# Fitting a minibinder to the helices of SUS1

A single tryptophan, the only one in the chain, sits midway along the binding surface of SUS1, a transcription and mRNA export factor, here from Zoopagales. The starting binder has 83 residues and three helices, and its middle helix runs past this ring. Every structure and binding outcome here is computed, not measured.

Target sequence: MIPKEEEERFRAFINQQLAETGEYERLKRHLQQRLTDSGWVDRVQKRSKDLIRAKGIENVTASQMMAEIAPSARADVPAEVLADIIGRLQEFMKQRVADA

Starting binder: DEIDFDEILKIFKKKNFKKMEKAIKKIRKSNGDDEDDIEELIELLLIYTFDNLFDELVIKYIHSISGGKTKKEILKAAKKKKK

Backbone model:
Amino acid sequence: MIPKEEEERFRAFINQQLAETGEYERLKRHLQQRLTDSGWVDRVQKRSKDLIRAKGIENVTASQMMAEIAPSARADVPAEVLADIIGRLQEFMKQRVADA
Amino acid sequence: DEIDFDEILKIFKKKNFKKMEKAIKKIRKSNGDDEDDIEELIELLLIYTFDNLFDELVIKYIHSISGGKTKKEILKAAKKKKK
């Protein structure tokens, strides 16, 4: 288990390395492409439309949509897509640390 | 003095949330009759969901390296870079 303070230092450092190199945008585009190809985007869109229909637009808030959709969408990500992105993060950070 | 990338991301997420609120108000005014407005809201929700997912993947990576050689190397580099 990683202490929360240590986790935050890791996150900030990694995000800074990603931003400095342009890798942040590159990984986001790659993740987006993989999710689109897997049908994930279509499934989230359908789920969102179903939520609006079921609740009625007068009862839907932005916070509610985020709370209802984000957890299920996160759980629906194909395992191979997660592994791909994590592997790319691993290789990127390995190289960044070696070059330091 | 230094630009904090995490703060820029927080500002971006807050701005996207406000866009979603405006999109919902717009759909309410049309009583849900304009499909383009509904698609706009769904696209904003998708962007929000994607950004949160990416943040979670970085956290998963951090947890996947706990106790390993890579963790030690990253911590060493982080201390060195801050100095």
């Amino acid at each position: 288990m990683i202490p929360k303070e240590e986790e935050e230092r890791f996150r900030a450092f990694i995000n800074q390395q990603l931003a400095e190199t342009g890798e942040y945008e590159r990984l986001k585009r790659h993740l987006q492409q993989r999710l689109t190809d897997s049908g994930w985007v279509d499934r989230v869109q359908k789920r969102s439309k179903d939520l609006i229909r079921a609740k009625g637009i007068e009862n839907v808030t932005a916070s509610q949509m985020m709370a209802e959709i984000a957890p299920s969408a996160r759980a629906d990500v194909p395992a191979e897509v997660l592994a791909d992105i994590i592997g790319r993060l691993q290789e990127f950070m390995k190289q960044r640390v070696a070059d330091a | 003095d230094e630009i904090d990338f995490d703060e820029i991301l927080k500002i971006f997420k807050k701005k996207n949330f406000k866009k979603m609120e405006k999109a919902i108000k717009k759909i309410r005014k049309s009583n849900g009759d304009d499909e383009d407005d509904i698609e706009e809201l769904i696209e904003l929700l998708l962007i929000y969901t994607f950004d949160n997912l990416f943040d979670e993947l970085v956290i998963k990576y951090i947890h996947s390296i706990s106790g390993g050689k890579t963790k030690k190397e990253i911590l060493k580099a982080a201390k060195k870079k801050k100095k």

Each candidate makes two mutations in the binder and is compared with the best design so far.

## The central helix and the flanking contacts

The first candidate has histidine in place of Leu46, which rests on target Val41 and Val44, and lysine in place of Phe50, which lies against target Lys28, Leu31 and Gln32. By the model, it is far less likely to bind. No reliable pose emerges, so its contacts are unknown, but two polar groups may suit this greasy stretch poorly.

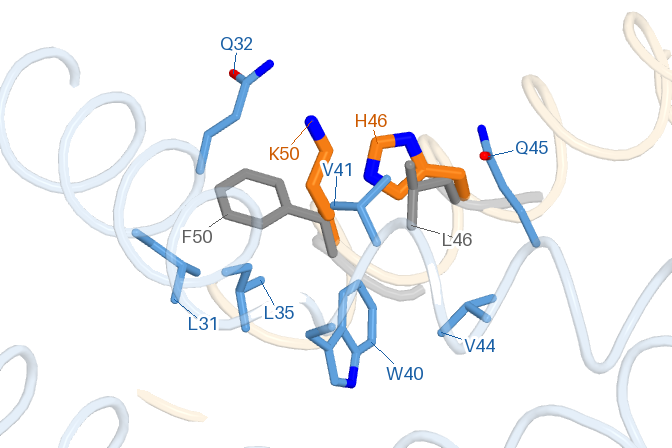
Binder mutations Leu46 to histidine and Phe50 to lysine near target Leu31, Trp40 and Val44, with old side chains gray, new ones orange and target residues blue. Here and below, any dashes link polar atoms that lie close in one sampled model; the description keeps to bonds found in a majority of the models.

Next come phenylalanine in place of Glu2, which has no steady contact, and lysine in place of Leu75, which touches target Glu6 and Phe10. The pair comes out ahead in the prediction, and both mutations are kept. Phe2 finds no steady partner either, while Lys75 stays on Phe10 and forms a salt bridge with Glu6. Lysine plausibly fits because it offers both a hydrocarbon stem and a charged tip.

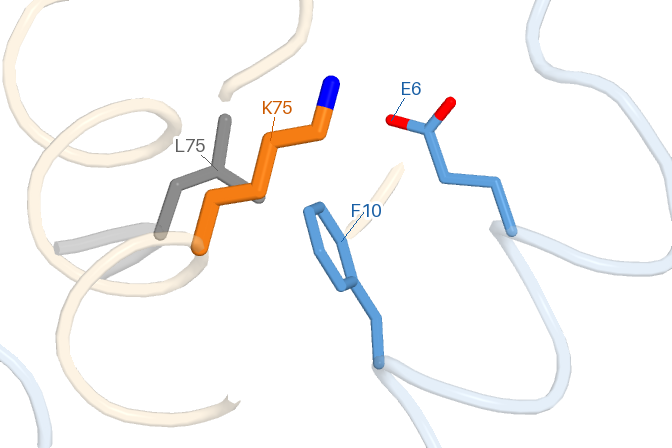
Lysine replacing binder Leu75, beside target Glu6 and Phe10.

Aspartate in place of Glu21, which grazes target Ala62, comes with histidine in place of Tyr61, which packs against target Ile14, Leu89, Gln90 and Met93. The prediction puts this candidate far behind, and its pose shifts. Asp21 hydrogen-bonds to the Ala62 backbone and His61 to Gln90, but the smaller ring loses Ile14 and Met93. The new bonds may not repay that lost packing.

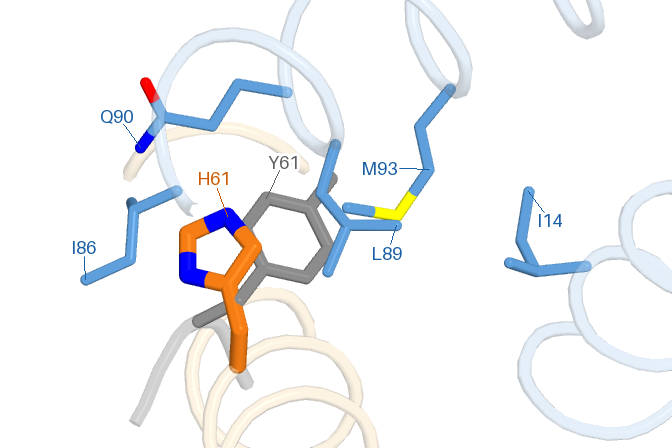
Histidine replacing binder Tyr61, among target Ile14, Leu89, Gln90 and Met93.

Another candidate puts phenylalanine in place of Val58, against target Ile14, and tyrosine in place of Ile59, against target Glu7 and Arg11. This is predicted to weaken binding greatly. Phe58 adds target Asn15, Leu18 and Leu89, but Tyr59 only brushes Arg11, and binder Asp6 loses its salt bridge to that arginine. The added bulk may disturb neighboring contacts.

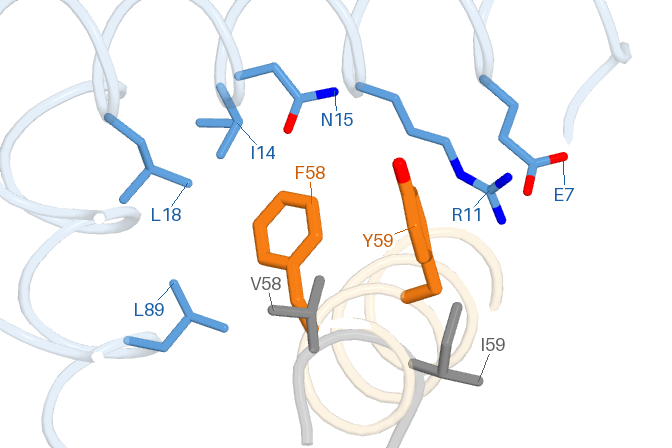
Phenylalanine and tyrosine replacing binder Val58 and Ile59, near target Arg11, Ile14 and Leu18.

Leucine in place of Phe17, on target Ala62 and Ser63, is paired with methionine in place of Lys60, on target Ile86. The candidate scores level with the best design so far and is not kept. Leu17 retains Ala62, while Met60 only skims target Arg74 and Ile86, suggesting some tolerance at both positions.

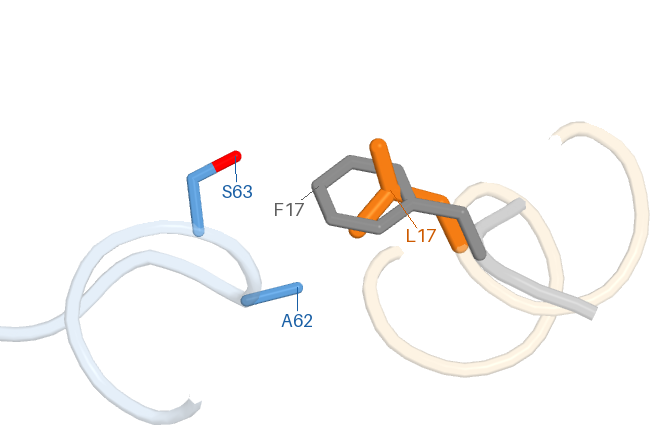
Leucine replacing binder Phe17, beside target Ala62 and Ser63.

## Along the target's first helix and beyond

With leucine in place of Glu21, at the fringe of target Ala62, and valine in place of Ile59, on target Glu7 and Arg11, the binder scores far below the best design so far. Leu21 remains marginal, and Val59 hardly reaches either partner. Since tyrosine also loosened these contacts, isoleucine's shape may matter, although neither substitution is tested alone.

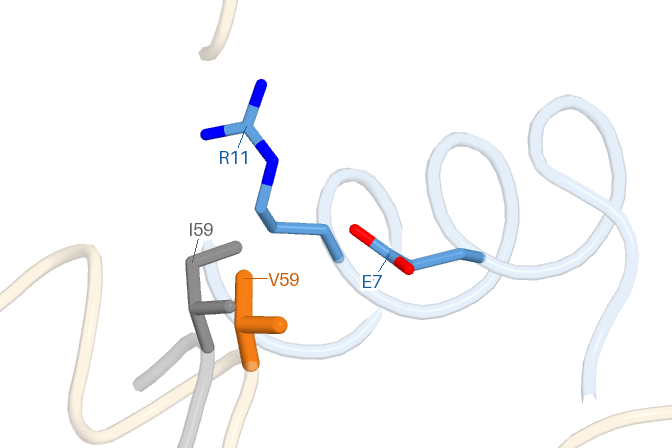
Valine replacing binder Ile59, near target Glu7 and Arg11.

The next candidate has leucine in place of Phe50, which now spans target Lys28, Leu31, Gln32 and Leu35, and arginine in place of Ile62, which touches target Phe10, Arg11 and Ile14. The model makes it much less likely to bind. Leu50 keeps only Leu31 and Gln32. Arg62 forms a salt bridge with target Glu7 but leaves Ile14 and sits close to Arg11, where repulsion may offset the gain.

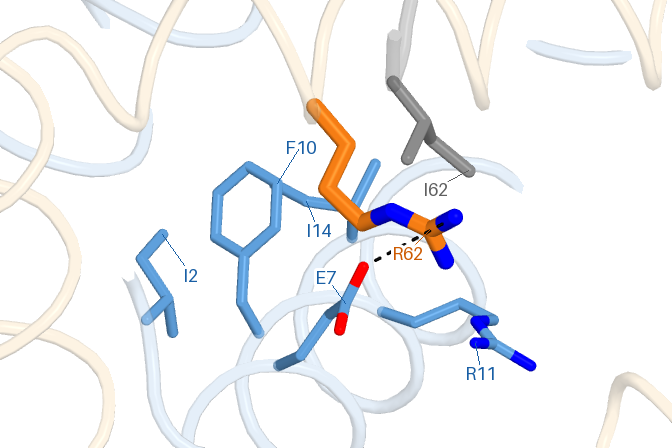
Arginine replacing binder Ile62, near target Glu7, Phe10, Arg11 and Ile14.

Phenylalanine in place of Ile27, on target Ile57, accompanies glutamine in place of Ala77, on target Phe13. The result comes out far behind in the prediction. Both contacts survive, and Phe27 reaches target Ile52 as binder Leu41 loses it. These contacts do not explain so large a drop.

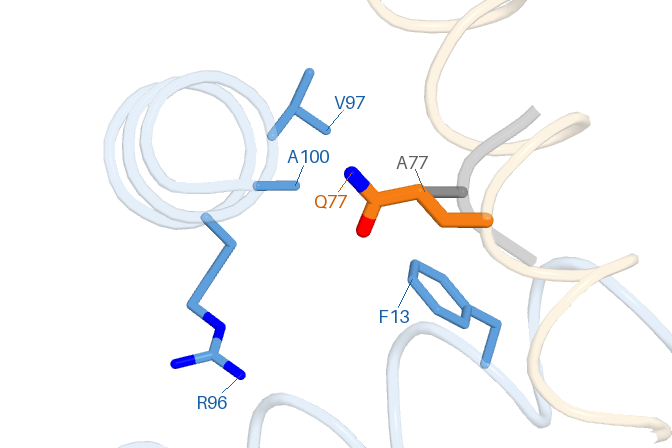
Glutamine replacing binder Ala77, near target Phe13, Arg96 and Val97.

Then come glutamine in place of Leu53, on target Val77, and tyrosine in place of Lys75, which contacts target Glu6 and Phe10. Together they are predicted to weaken binding sharply. Gln53 trades Val77 for target Leu82, and Tyr75 keeps Phe10 without the salt bridge. A polar amide in greasy surroundings, the lost charge pair, or both could be responsible.

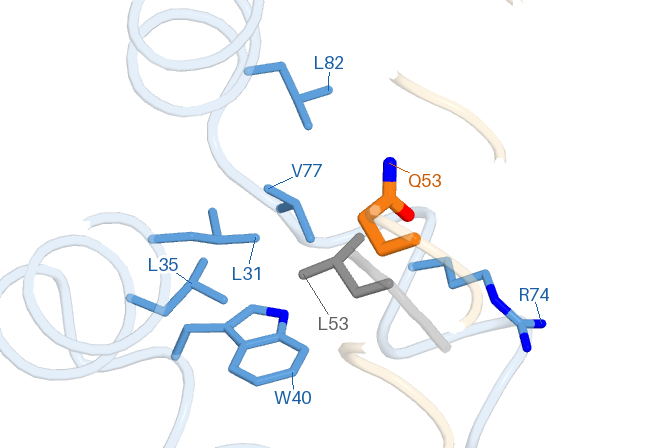
Glutamine replacing binder Leu53, near target Leu31, Val77 and Leu82.

Tyrosine in place of Glu21, just touching target Ala62, joins isoleucine in place of Tyr61, set among target Ile14, Leu89, Gln90 and Met93. This scores far below the best design so far. Tyr21 has no steady partner, and Ile61 holds target Ile86, Leu89 and Met93 but misses Ile14, as histidine did. Tyrosine's reach may matter at 61, though both tests also change position 21.

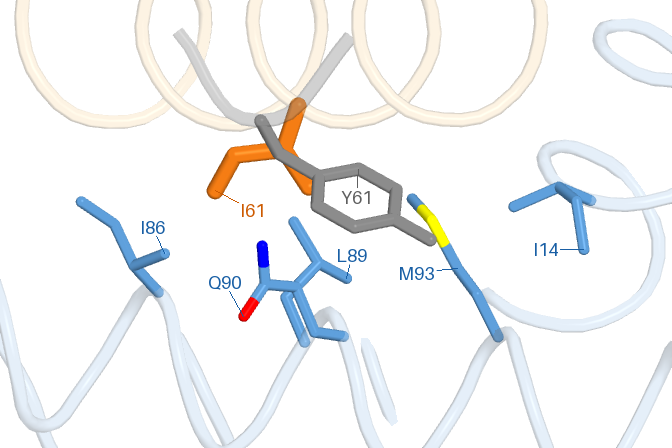
Isoleucine replacing binder Tyr61, among target Ile14, Ile86, Leu89 and Met93.

## Around Trp40 and Phe10

One candidate has glutamate in place of Asp4, which brushes target Gln16, and glutamine in place of Phe50, on target Lys28, Leu31, Gln32 and Leu35. It is far less likely to bind, by the model, and the pose moves. Glu4 has no lasting contact, while Gln50 lies on target Leu35 and Trp40. Losing the ring may unsettle this version of the binder, but Glu4 cannot be ruled out.

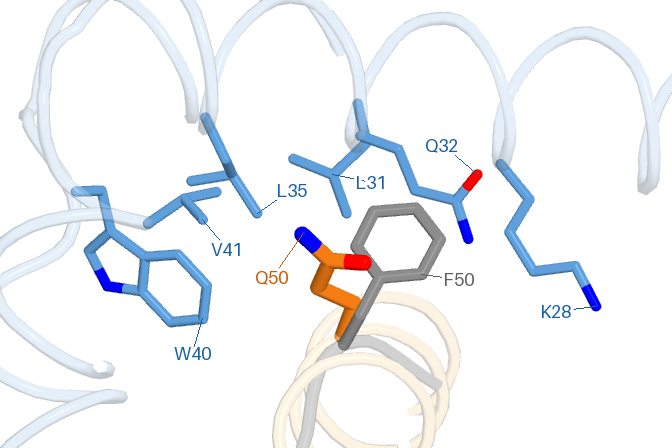
Glutamine replacing binder Phe50, near target Leu31, Leu35 and Trp40.

Leucine in place of Thr49, on target Trp40, comes with methionine in place of Ala78, on target Phe13. The pair is predicted to strengthen binding, and both carry forward. Leu49 adds target Met66 and Ala70, and Met78 adds target Arg9 and Phe10, so the longer nonpolar chains probably fill spare room. Binder Phe50 also leaves target Lys28 and Leu31 for Trp40 and Val41.

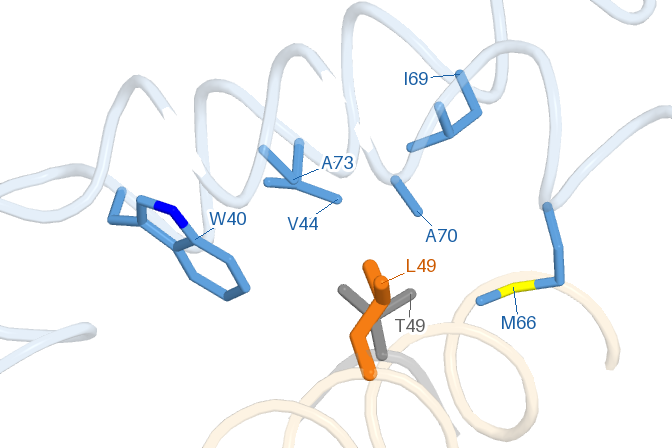
Leucine replacing binder Thr49, near target Trp40, Met66 and Ala70.

Next are tyrosine in place of Phe17, on target Ala62 and Ser63, and tyrosine in place of Ile42, on target Gln45, Ser48 and Lys49. This candidate comes out behind in the prediction. Tyr17 swaps Ser63 for target Met66 and Tyr42 keeps the same partners, leaving the cause unclear.

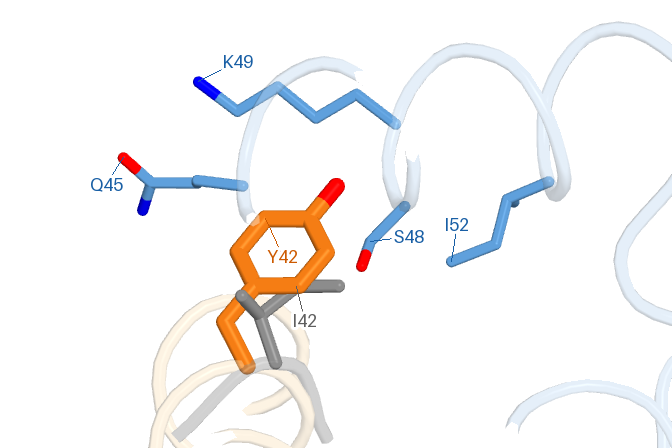
Tyrosine replacing binder Ile42, beside target Gln45, Ser48 and Lys49.

Glutamate in place of Ile3, which grazes target Gln16, is combined with phenylalanine in place of Lys71, which touches target Phe10 and forms a salt bridge with target Glu6. The candidate scores above the best design so far and replaces it. Glu3 only skims target Arg9 and Ala12, while Phe71 packs against target Ile2 and Phe10, and binder Phe2 gains target Ala12 and Phe13. This extra packing may outweigh the lost salt bridge.

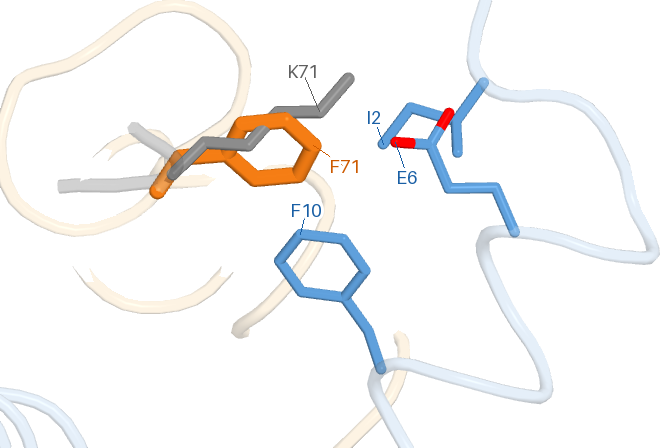
Phenylalanine replacing binder Lys71, near target Ile2, Glu6 and Phe10.

## The hydrophobic core and its rim

Glutamine in place of Phe50, now on target Gln32, Leu35 and Trp40, is paired with alanine in place of Leu57, on target Leu31, Leu82 and Ile85. Predicted binding is about unchanged, and neither is kept. Gln50 holds Leu35 and Trp40, and Ala57 only Ile85. The earlier Gln50 candidate fared much worse, so the ring's value seems to depend on context, perhaps because Leu49 now reinforces this area.

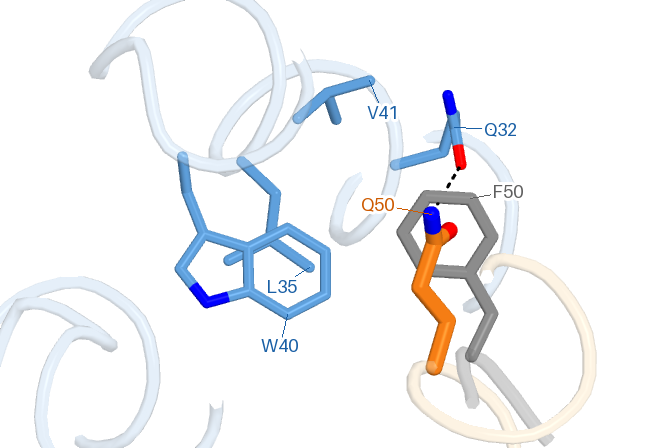
Glutamine replacing binder Phe50, near target Gln32, Leu35 and Trp40.

Aspartate in place of Glu39, salt-bridged to target Lys49, comes with glutamate in place of Thr70, hydrogen-bonded to target Gln90. The prediction comes out even, so the best design so far stands. Both interactions persist, which probably explains the tie.

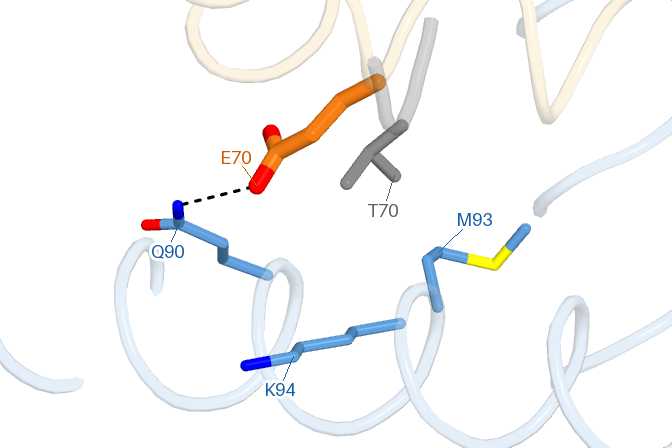
Glutamate replacing binder Thr70, near target Gln90, Met93 and Lys94.

Another candidate has alanine in place of Leu53, on target Arg74 and Val77, and glutamate in place of Leu57, on target Leu31, Leu82 and Ile85. It is predicted to weaken binding severely. Ala53 loses steady contact, and Glu57 touches only Leu82. Since alanine was tolerated at 57, the likelier causes are a charge among greasy residues or the gap at 53.

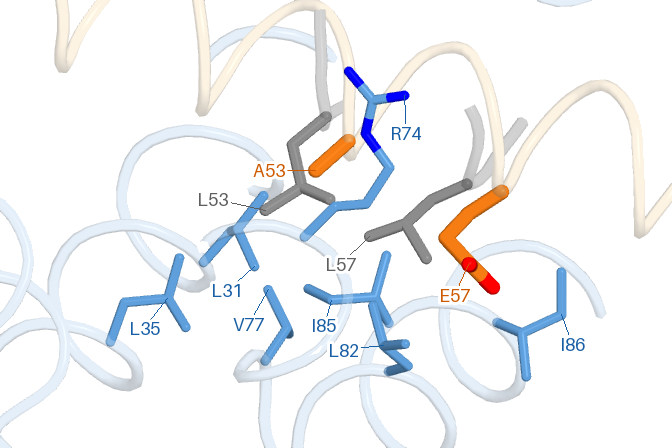
Alanine and glutamate replacing binder Leu53 and Leu57, near target Val77, Leu82 and Ile85.

With leucine in place of Phe17, on target Ala62 and Ser63, and lysine in place of Ile24, on target Ile57, Thr61 and Ala62, the candidate falls far behind in the prediction. Leu17 hardly meets Ala62. Lys24 hydrogen-bonds to the backbone of target Val60, a bond that binder Arg28 loses. Leu17 was tolerated earlier, so suspicion falls on the lysine competing with Arg28.

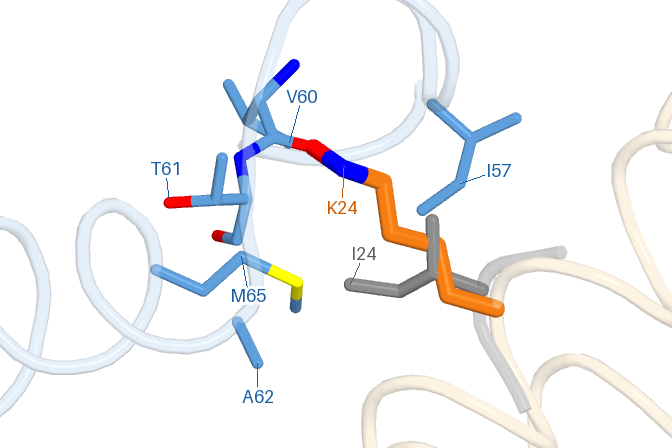
Lysine replacing binder Ile24, near target Ile57, Val60 and Thr61.

Glutamate in place of Asp55, which brushes target Arg11, Asn15 and Tyr24, joins leucine in place of Ile62, on target Phe10, Arg11 and Ile14. By the model, this is about as likely to bind, and it is not adopted. Glu55 forms a salt bridge with Arg11, while Leu62 keeps Phe10 and shifts to target Ile2 and Glu7. Gains and losses may cancel.

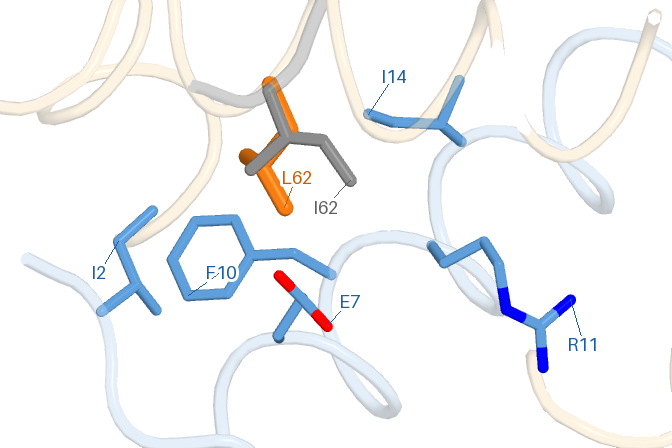
Leucine replacing binder Ile62, near target Ile2, Glu7 and Phe10.

## What SUS1 asks of a binder

The best design overall carries Phe2, Glu3, Leu49, Phe71, Lys75 and Met78. It comes out far ahead of the starting binder in the prediction, with a confidently modelled interface.

Final binder: DFEDFDEILKIFKKKNFKKMEKAIKKIRKSNGDDEDDIEELIELLLIYLFDNLFDELVIKYIHSISGGKTFKEIKKAMKKKKK

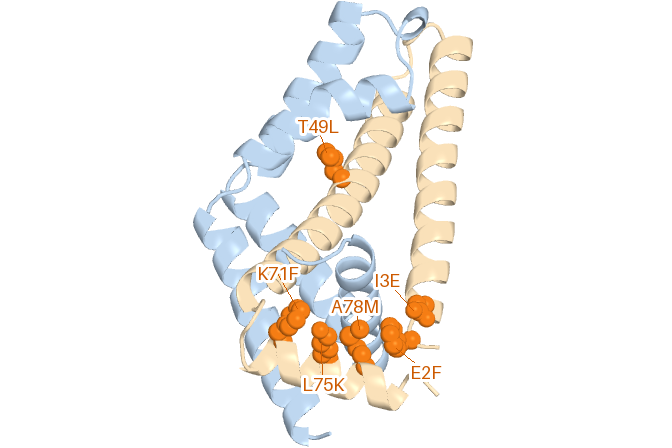
The final complex, with the target pale blue, the binder pale orange and side chains that differ from the start as orange spheres.

Because mutations come in pairs, individual roles remain inferences. The predictions favor a largely nonpolar face on the binder's central helix: Leu46 on target Val41 and Val44, Leu49 on Trp40, Leu53 on Val77, and Tyr61 spanning Ile14 and Met93. They also favor compact hydrophobic residues at binder positions 24, 58, 59 and 62. Binder Phe50 and Leu57 can give way together in at least one background.

Around target Phe10 and Phe13, the model prefers broad nonpolar cover from binder Phe2, Phe71 and Met78. Charges are favored beside a complementary partner, as with binder Lys75 and target Glu6, or an acidic residue at binder position 39 and target Lys49. The predictions argue against charges at binder positions 24, 57 and 62, extra bulk at 58 and 59, and small or polar residues at 53. A new hydrogen bond or salt bridge is not expected to help if it displaces good packing.